A minibinder against a YbjN domain-containing protein

Let's begin with the surface the binder covers. Our target, a YbjN domain-containing protein from Streptomycetaceae, offers an exposed strand edge beside a broad, largely hydrophobic patch of helices, with charged residues around the rim.

Here is the target: MTTTWLDFTSLLVKTLGPESVEVDTEKGTTMTAVFEQSLKLSDGTTKKRYQDLHFEYDGENADWIAVTSFIGPADRIDIPALLAFLGEDWKLPAVVVDEQLALRHHFGLPETDGGKGTEAVNKEVLDKAFASAVVVGSLADFLEAHIMEQDEE

And here is our starting binder, 65 residues long: GKKYYATVNIPVYDDDGNVVETLTLNTVLGRDEKTGKWKMEFEIKGKNVDESFELLKKNLSKFLR

The predicted pose of the binder on its target:
Amino acid sequence: MTTTWLDFTSLLVKTLGPESVEVDTEKGTTMTAVFEQSLKLSDGTTKKRYQDLHFEYDGENADWIAVTSFIGPADRIDIPALLAFLGEDWKLPAVVVDEQLALRHHFGLPETDGGKGTEAVNKEVLDKAFASAVVVGSLADFLEAHIMEQDEE
Amino acid sequence: GKKYYATVNIPVYDDDGNVVETLTLNTVLGRDEKTGKWKMEFEIKGKNVDESFELLKKNLSKFLR
């Protein structure tokens, strides 16, 4: 038996606060978490930004959660060239989802049987989710800022 | 407190396609103890970060239409 989607979303709401999480109650398989991010610029200044991380559950085939962070519209980009570049040179897991360039990572929810207490299971859940989130979070925002946002000086 | 890290190594190319530096992009996810909020912090490290960062922006701009 594995941690349920409801267990996961409830934990994330508790951990991040209800103001930072939107759970989709219609489909019951998606959730958006908003993270404050600090981007250090080359001139030594810091820019505060906000990034949405989208969690999506597919429990029918595997107990997998996808975490996705969007970069920008794919139609503005030479997608085959950029995906090859990111994959080969940066080793980043880039994809196109719903006509958007994105970074995406996956993690599995831990088993709940085998004698572990709820606190230990919850820690494992947060470790997996946050380890995946950090892979896609700020790098997507960095790419959005430096590829999609044109210098309008 | 518990922190989560991701690191990406970014080759920076000159106009001839030679690697002139490799930048390190670090992301740290941690809890701000004063506010209790989870935040991400992003930093770039390298030998000549300012110059390389400008060249990196040029490297990336070629993928725009």
């Amino acid at each position: 038996m594995t941690t349920t989607w409801l267990d996961f979303t409830s934990l994330l709401v508790k951990t991040l606060g209800p103001e930072s999480v939107e759970v989709d109650t219609e489909k019951g398989t998606t959730m958006t978490a908003v993270f404050e991010q600090s981007l250090k610029l080359s001139d030594g200044t810091t820019k505060k930004r906000y990034q949405d991380l989208h969690f999506e559950y597919d429990g029918e085939n595997a107990d997998w959660i996808a975490v996705t962070s969007f970069i920008g519209p794919a139609d503005r980009i030479d997608i085959p060239a950029l995906l090859a570049f990111l994959g080969e040179d940066w080793k980043l897991p880039a994809v196109v989802v719903d006509e958007q360039l994105a970074l995406r990572h996956h993690f599995g929810l831990p088993e709940t049987d085998g004698g572990k207490g709820t606190e230990a299971v919850n820690k494992e859940v947060l470790d997996k989710a946050f380890a995946s989130a950090v892979v896609v979070g700020s790098l997507a925002d960095f790419l959005e800022a430096h590829i999609m946002e044109q210098d309008e000086e | 407190g518990k922190k989560y890290y991701a690191t990406v190594n970014i080759p920076v190319y000159d106009d001839d396609g030679n690697v002139v530096e490799t930048l390190t992009l670090n992301t740290v996810l941690g809890r701000d103890e004063k506010t209790g909020k989870w935040k991400m912090e992003f930093e770039i490290k390298g030998k000549n970060v300012d110059e390389s960062f400008e060249l990196l922006k040029k490297n990336l701009s070629k993928f725009l239409r």

The binder's third strand pairs with the target's backbone at E36, S38 and K40. Its first two strands cover target F130, V134 and L139, its helix lies against F142 and H146, and its tail reaches R76. All the structures and effects we discuss come from computation, not from experiment. Each mutant is built on the best design so far, which we call the current lead.

We start with L25I/K39S. Binder L25, on the second strand, touches target L139 and F142, while K39, on the third, forms a salt bridge with target E36. The pair is predicted to leave binding essentially unchanged. Isoleucine keeps the same hydrophobic partners, and serine still touches E36, so the salt bridge looks dispensable.

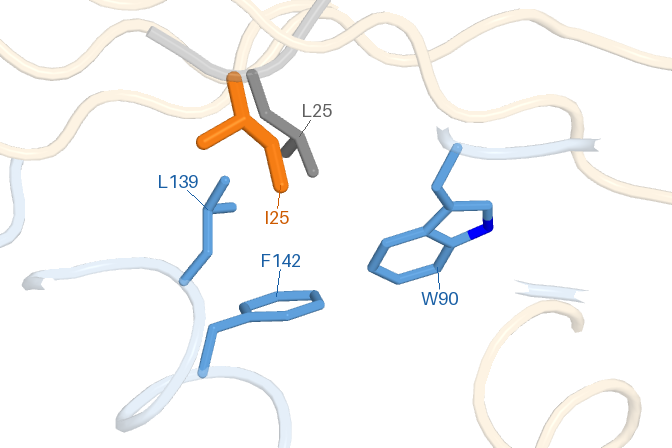
Binder L25I is shown with the old side chain in gray, the new one in orange, and target W90, L139 and F142 in blue. Only one of the repeated predictions is pictured each time, with dashes for its possible hydrogen bonds; the discussion ignores those that don't recur across predictions.

R65G changes the binder's last residue, which rests against target R76 and I77 and hydrogen bonds to their backbones. In the model, the binder now binds about as before. Glycine keeps only the backbone bond to R76, suggesting that the arginine side chain adds little.

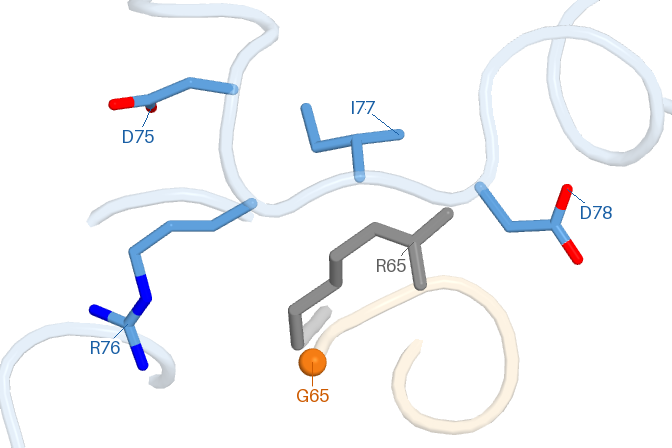
Binder R65G appears beside target D75, R76, I77 and D78.

Now consider M40N/L64W. Binder M40, on the pairing strand, sits among target F35, Q37, A133 and G137, and L64, in the tail, touches target I147. Following these substitutions, the target is expected to be bound about as well as by the current lead. Asparagine preserves the strand pairing but loses most of methionine's other contacts, while tryptophan adds target R76, I77 and M148. A loss and a gain may be cancelling.

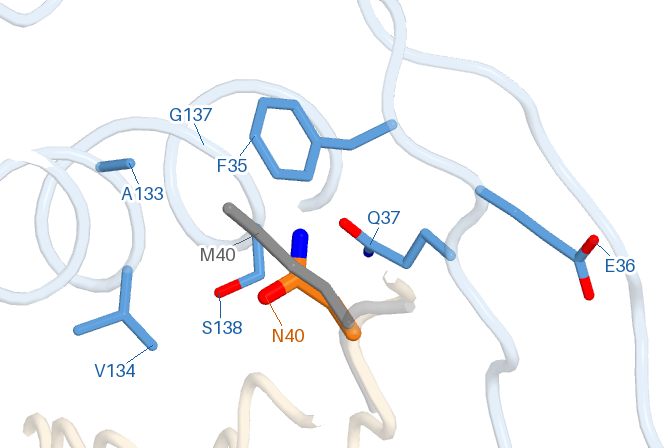
Binder M40N is shown among target F35, Q37, A133 and G137.

In I10A/F53Y, the old residues are I10, on the first strand against target W90, and F53, on the helix against target S42, F142 and H146. If we apply both substitutions, predicted binding goes up, and this becomes the current lead. Alanine still reaches W90. Tyrosine keeps a ring against F142 and adds a hydrogen bond to H146, and binder D50 gains one to target S42. Those polar contacts plausibly help, although we cannot separate the two substitutions.

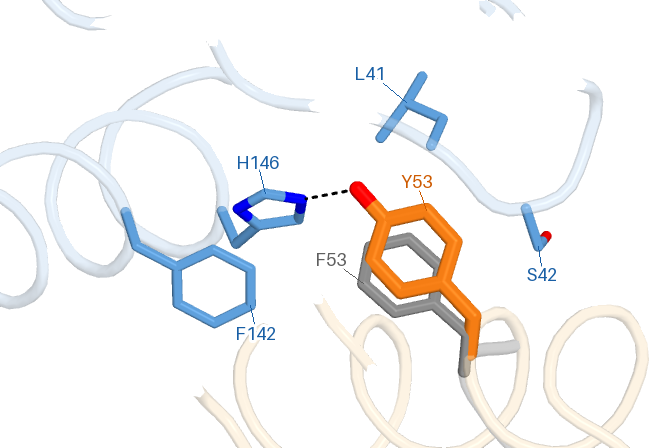
Binder F53Y is shown with target L41, S42, F142 and H146.

K2R/Y4M takes us to the start of the chain. Binder K2 lies near the like charge of target K123, while Y4 hydrogen bonds to target D127 and touches F130, A131 and V134. The pair leaves computed binding much the same. Arginine forms a salt bridge with D127, and methionine keeps tyrosine's neighbours without its hydrogen bond, so one polar link may simply replace another.

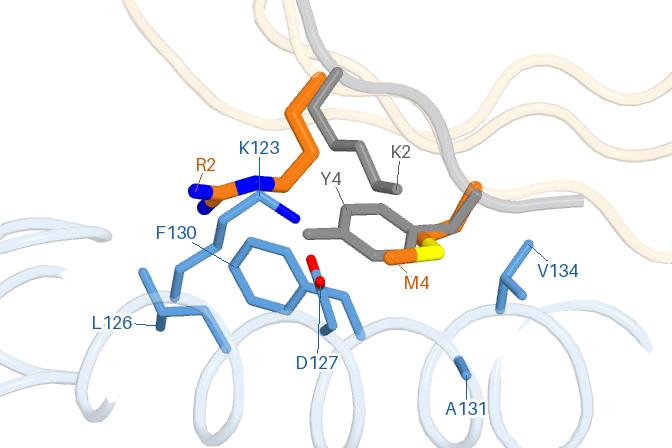
Binder K2R and Y4M appear near target K123, D127, F130 and V134.

P11H/Y53V replaces a first-strand proline touching target D89 and the tyrosine lying against target L41, F142 and H146. So altered, the binder is predicted to bind about as readily as before. Histidine hydrogen bonds to D89, whereas valine only grazes H146. The new bonding may compensate for the missing ring, so we should not conclude that position 53 is indifferent.

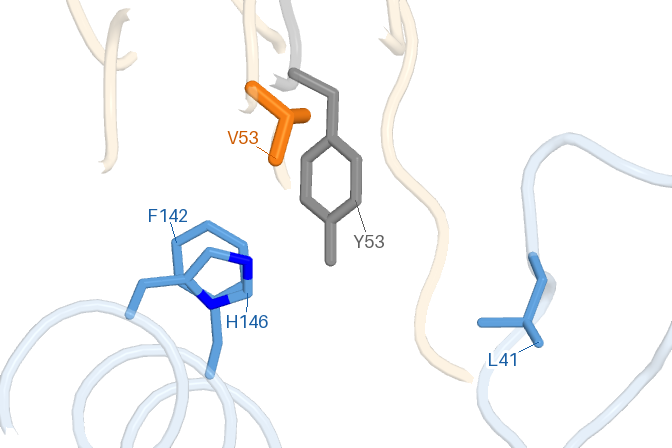
Binder Y53V is shown with target L41, F142 and H146.

With K37Q/S61K, we change third-strand K37, which has no lasting target contact, and helix residue S61, which just brushes target H146. Afterwards the target is expected to be bound better than by the current lead, so we carry both forward. Glutamine only skims target E36, while the long lysine hydrogen bonds to the backbone of target E149. Binder T27 also gains a hydrogen bond to target S138. The added reach may help, but the credit belongs to the pair.

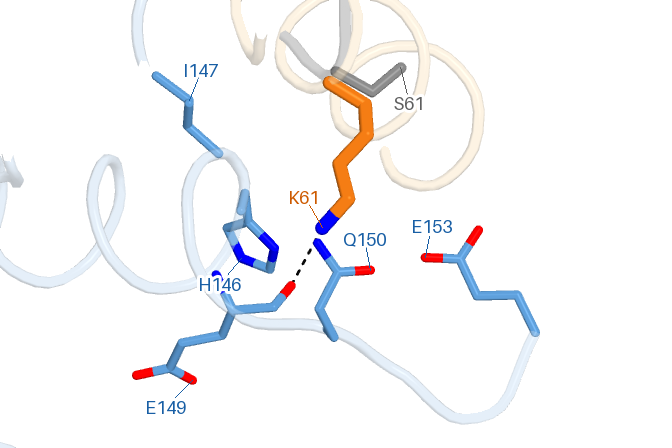
Binder S61K appears beside target H146, I147, E149 and Q150.

V8W changes a first-strand valine nestled among target W90, L92 and L139. If we make this substitution, modelled binding goes down. Tryptophan reaches target V135 but loses W90. Elsewhere, binder T27 loses its bond to target S138, and binder L60 loses touch with target F85 and F142. The large ring probably crowds this site and shifts the surrounding interface.

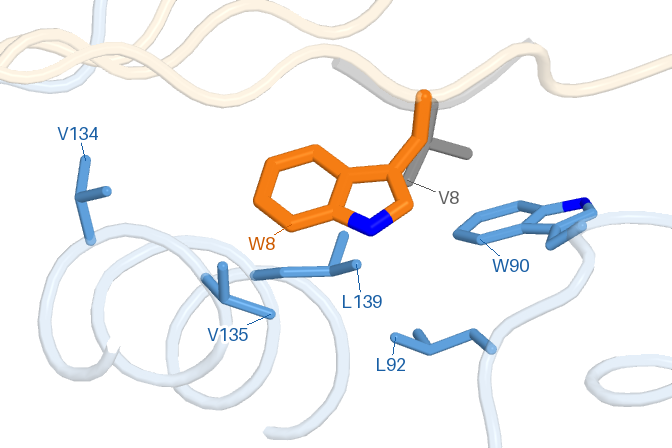
Binder V8W is shown among target W90, L92, V135 and L139.

F42M sits on the third strand, where phenylalanine pairs with the backbone of target S38 and K40 and contacts L39, S138, L139 and F142. The substitution is predicted to strengthen binding, and it joins the current lead. Methionine keeps all those partners except L139, while binder L25, M40 and E41 gain contact with target F142, V134 and K40, respectively. A flexible hydrophobic chain may let its neighbours settle more closely than the rigid ring does.

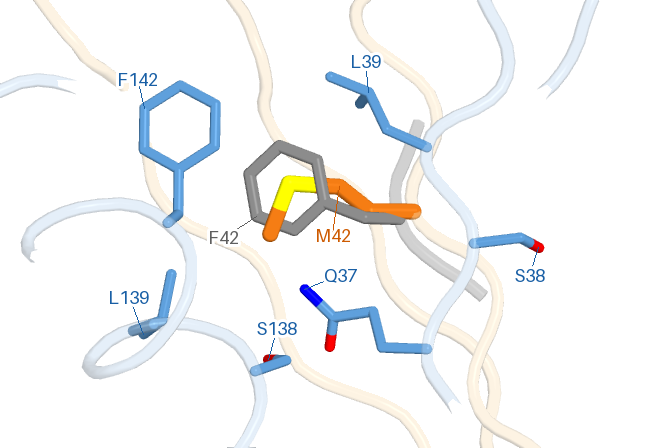
Binder F42M is shown with target S38, L39, S138, L139 and F142.

Next door, E41D shortens the glutamate that rests against target K40. The binder is expected to bind much as before. Aspartate loses that contact and only brushes target S38, which suggests the contact is worth little.

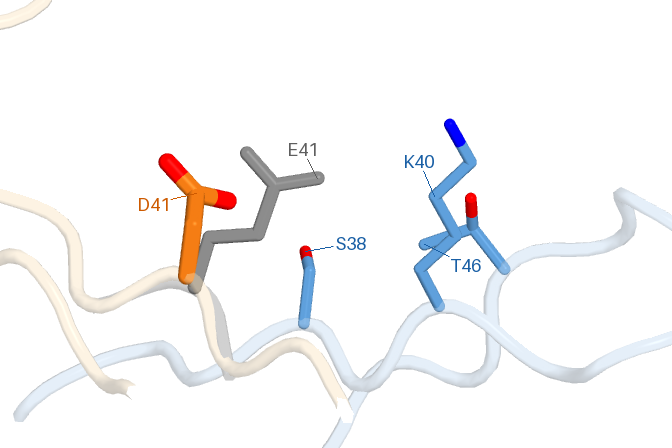
Binder E41D appears near target S38, K40 and T46.

In Y5F/L64M, first-strand Y5 lightly touches target V134 and V135, and L64 now lies against target R76 and M148. Following the change, the target is predicted to be bound about as well as by the current lead. Phenylalanine stays peripheral and methionine moves to target I147, apparently an even exchange.

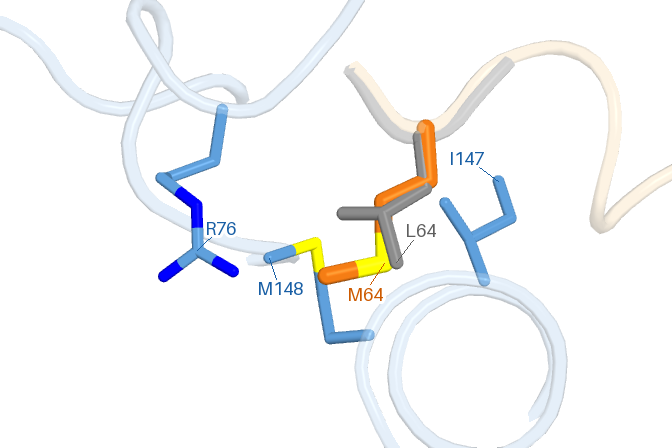
Binder L64M is shown with target R76, I147 and M148.

R31K/E41D combines a change at second-strand R31, which makes no persistent target contact, with the same shortening beside target K40. If we apply both, computed binding stays roughly flat. Lysine also stays clear of the target, and aspartate again skims S38, consistent with both positions being marginal.

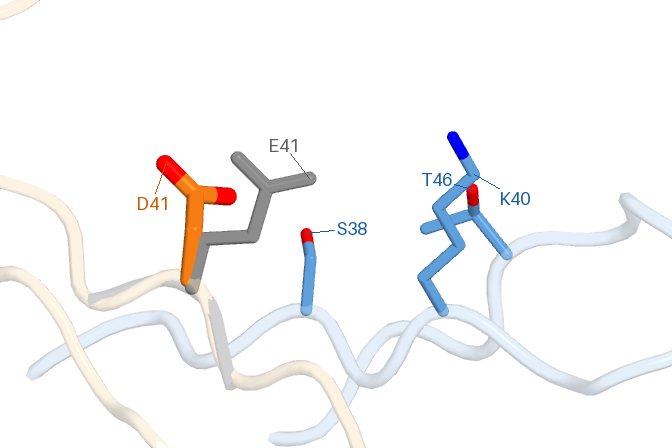
Binder E41D is seen in this mutant with target S38, K40 and T46.

Now take L29K/R65V. Binder L29, on the second strand, meets target F35, F130 and V134, and R65 touches target R76 and I77. The pair weakens predicted binding. Lysine loses F35, binder W38 loses target T15, and binder D32 ends up near the like charge of target E36. Valine keeps the tail's contacts and adds target D78. Since position 65 tolerates even glycine, the likelier cause is the charge placed in a hydrophobic patch at 29.

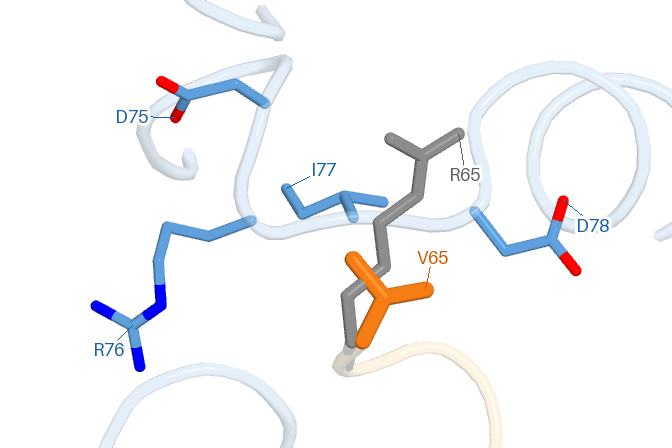
Binder R65V appears beside target D75, R76, I77 and D78.

E41V removes the charge from the binder residue lying against target K40. In the model, the binder binds about as readily as before. Valine makes only glancing contact with S38 and K40, so this position does not seem to need an acid.

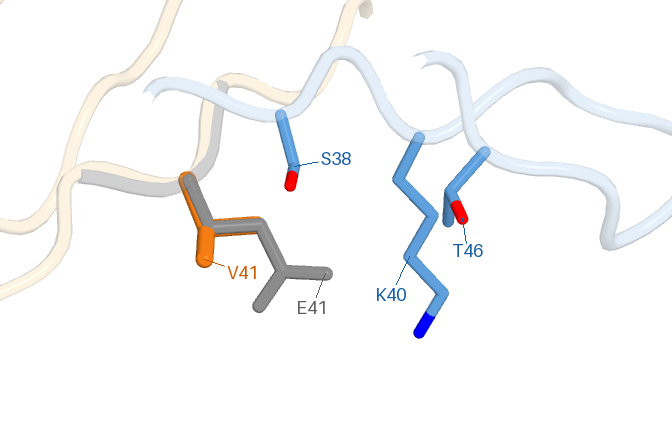
Binder E41V is shown near target S38, K40 and T46.

K61V replaces the helix lysine that touches target H146 and I147 and bonds to the backbone of E149. Following it, the target is expected to be bound about as well as by the current lead. Valine loses the hydrogen bond and hardly reaches the target. That bond therefore looks dispensable here, and it does not readily explain the earlier gain from K37Q/S61K.

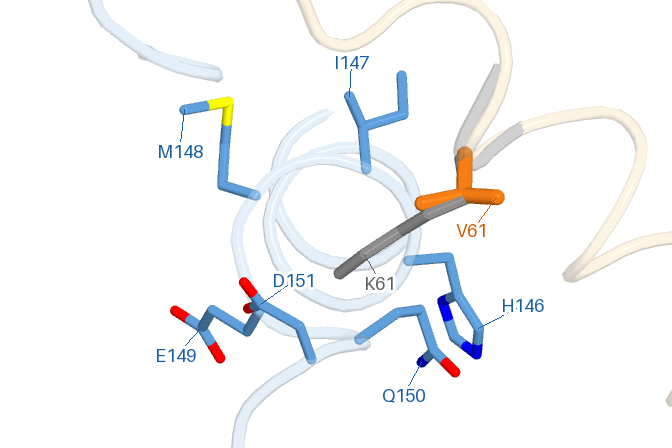
Binder K61V appears beside target H146, I147, E149 and Q150.

In N9R/L29D, first-strand N9 grazes target D89 and W90, while L29 sits against target F35, F130 and V134. If we introduce both substitutions, predicted binding goes down. Arginine remains at the margin, aspartate keeps only F130, and binder Y4 loses its hold on target D127. Neither substitution at 29 is tested alone, but together they suggest that this patch disfavors a charge of either sign.

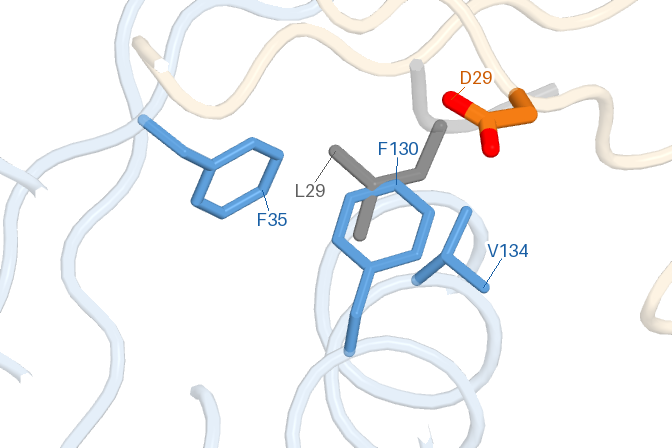
Binder L29D is shown with target F35, F130 and V134.

The best design of the series thus carries I10A/K37Q/F42M/F53Y/S61K. It is predicted to bind far better than the start, and its interface is modelled with confidence.

Here is its sequence: GKKYYATVNAPVYDDDGNVVETLTLNTVLGRDEKTGQWKMEMEIKGKNVDESYELLKKNLKKFLR

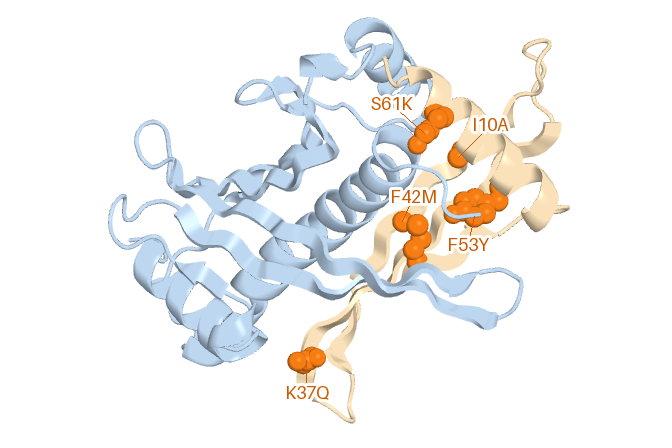
The whole final complex has the target in pale blue and the binder in pale orange, with side chains that differ from the start as orange spheres.

So what does this target want? The predictions favor a binder whose backbone at 40 and 42 pairs with the target's strand edge, with hydrophobic side chains covering the adjacent helices. The clearest preferences, each from a single substitution, are flexible methionine over phenylalanine at binder position 42 and compact valine over tryptophan at 8. Paired substitutions point to leucine at 29, against target F35, F130 and V134, and to tyrosine at 53, beside target F142 and H146, in company with alanine at 10. Glutamine at 37 and lysine at 61 are favored together, though the lysine appears replaceable.

Binder positions 39, 41, 64 and 65 appear tolerant, and salt bridges at the rim bring no evident predicted benefit. What the predictions advise against is a bulky ring at 8 and, most likely, any charge at 29.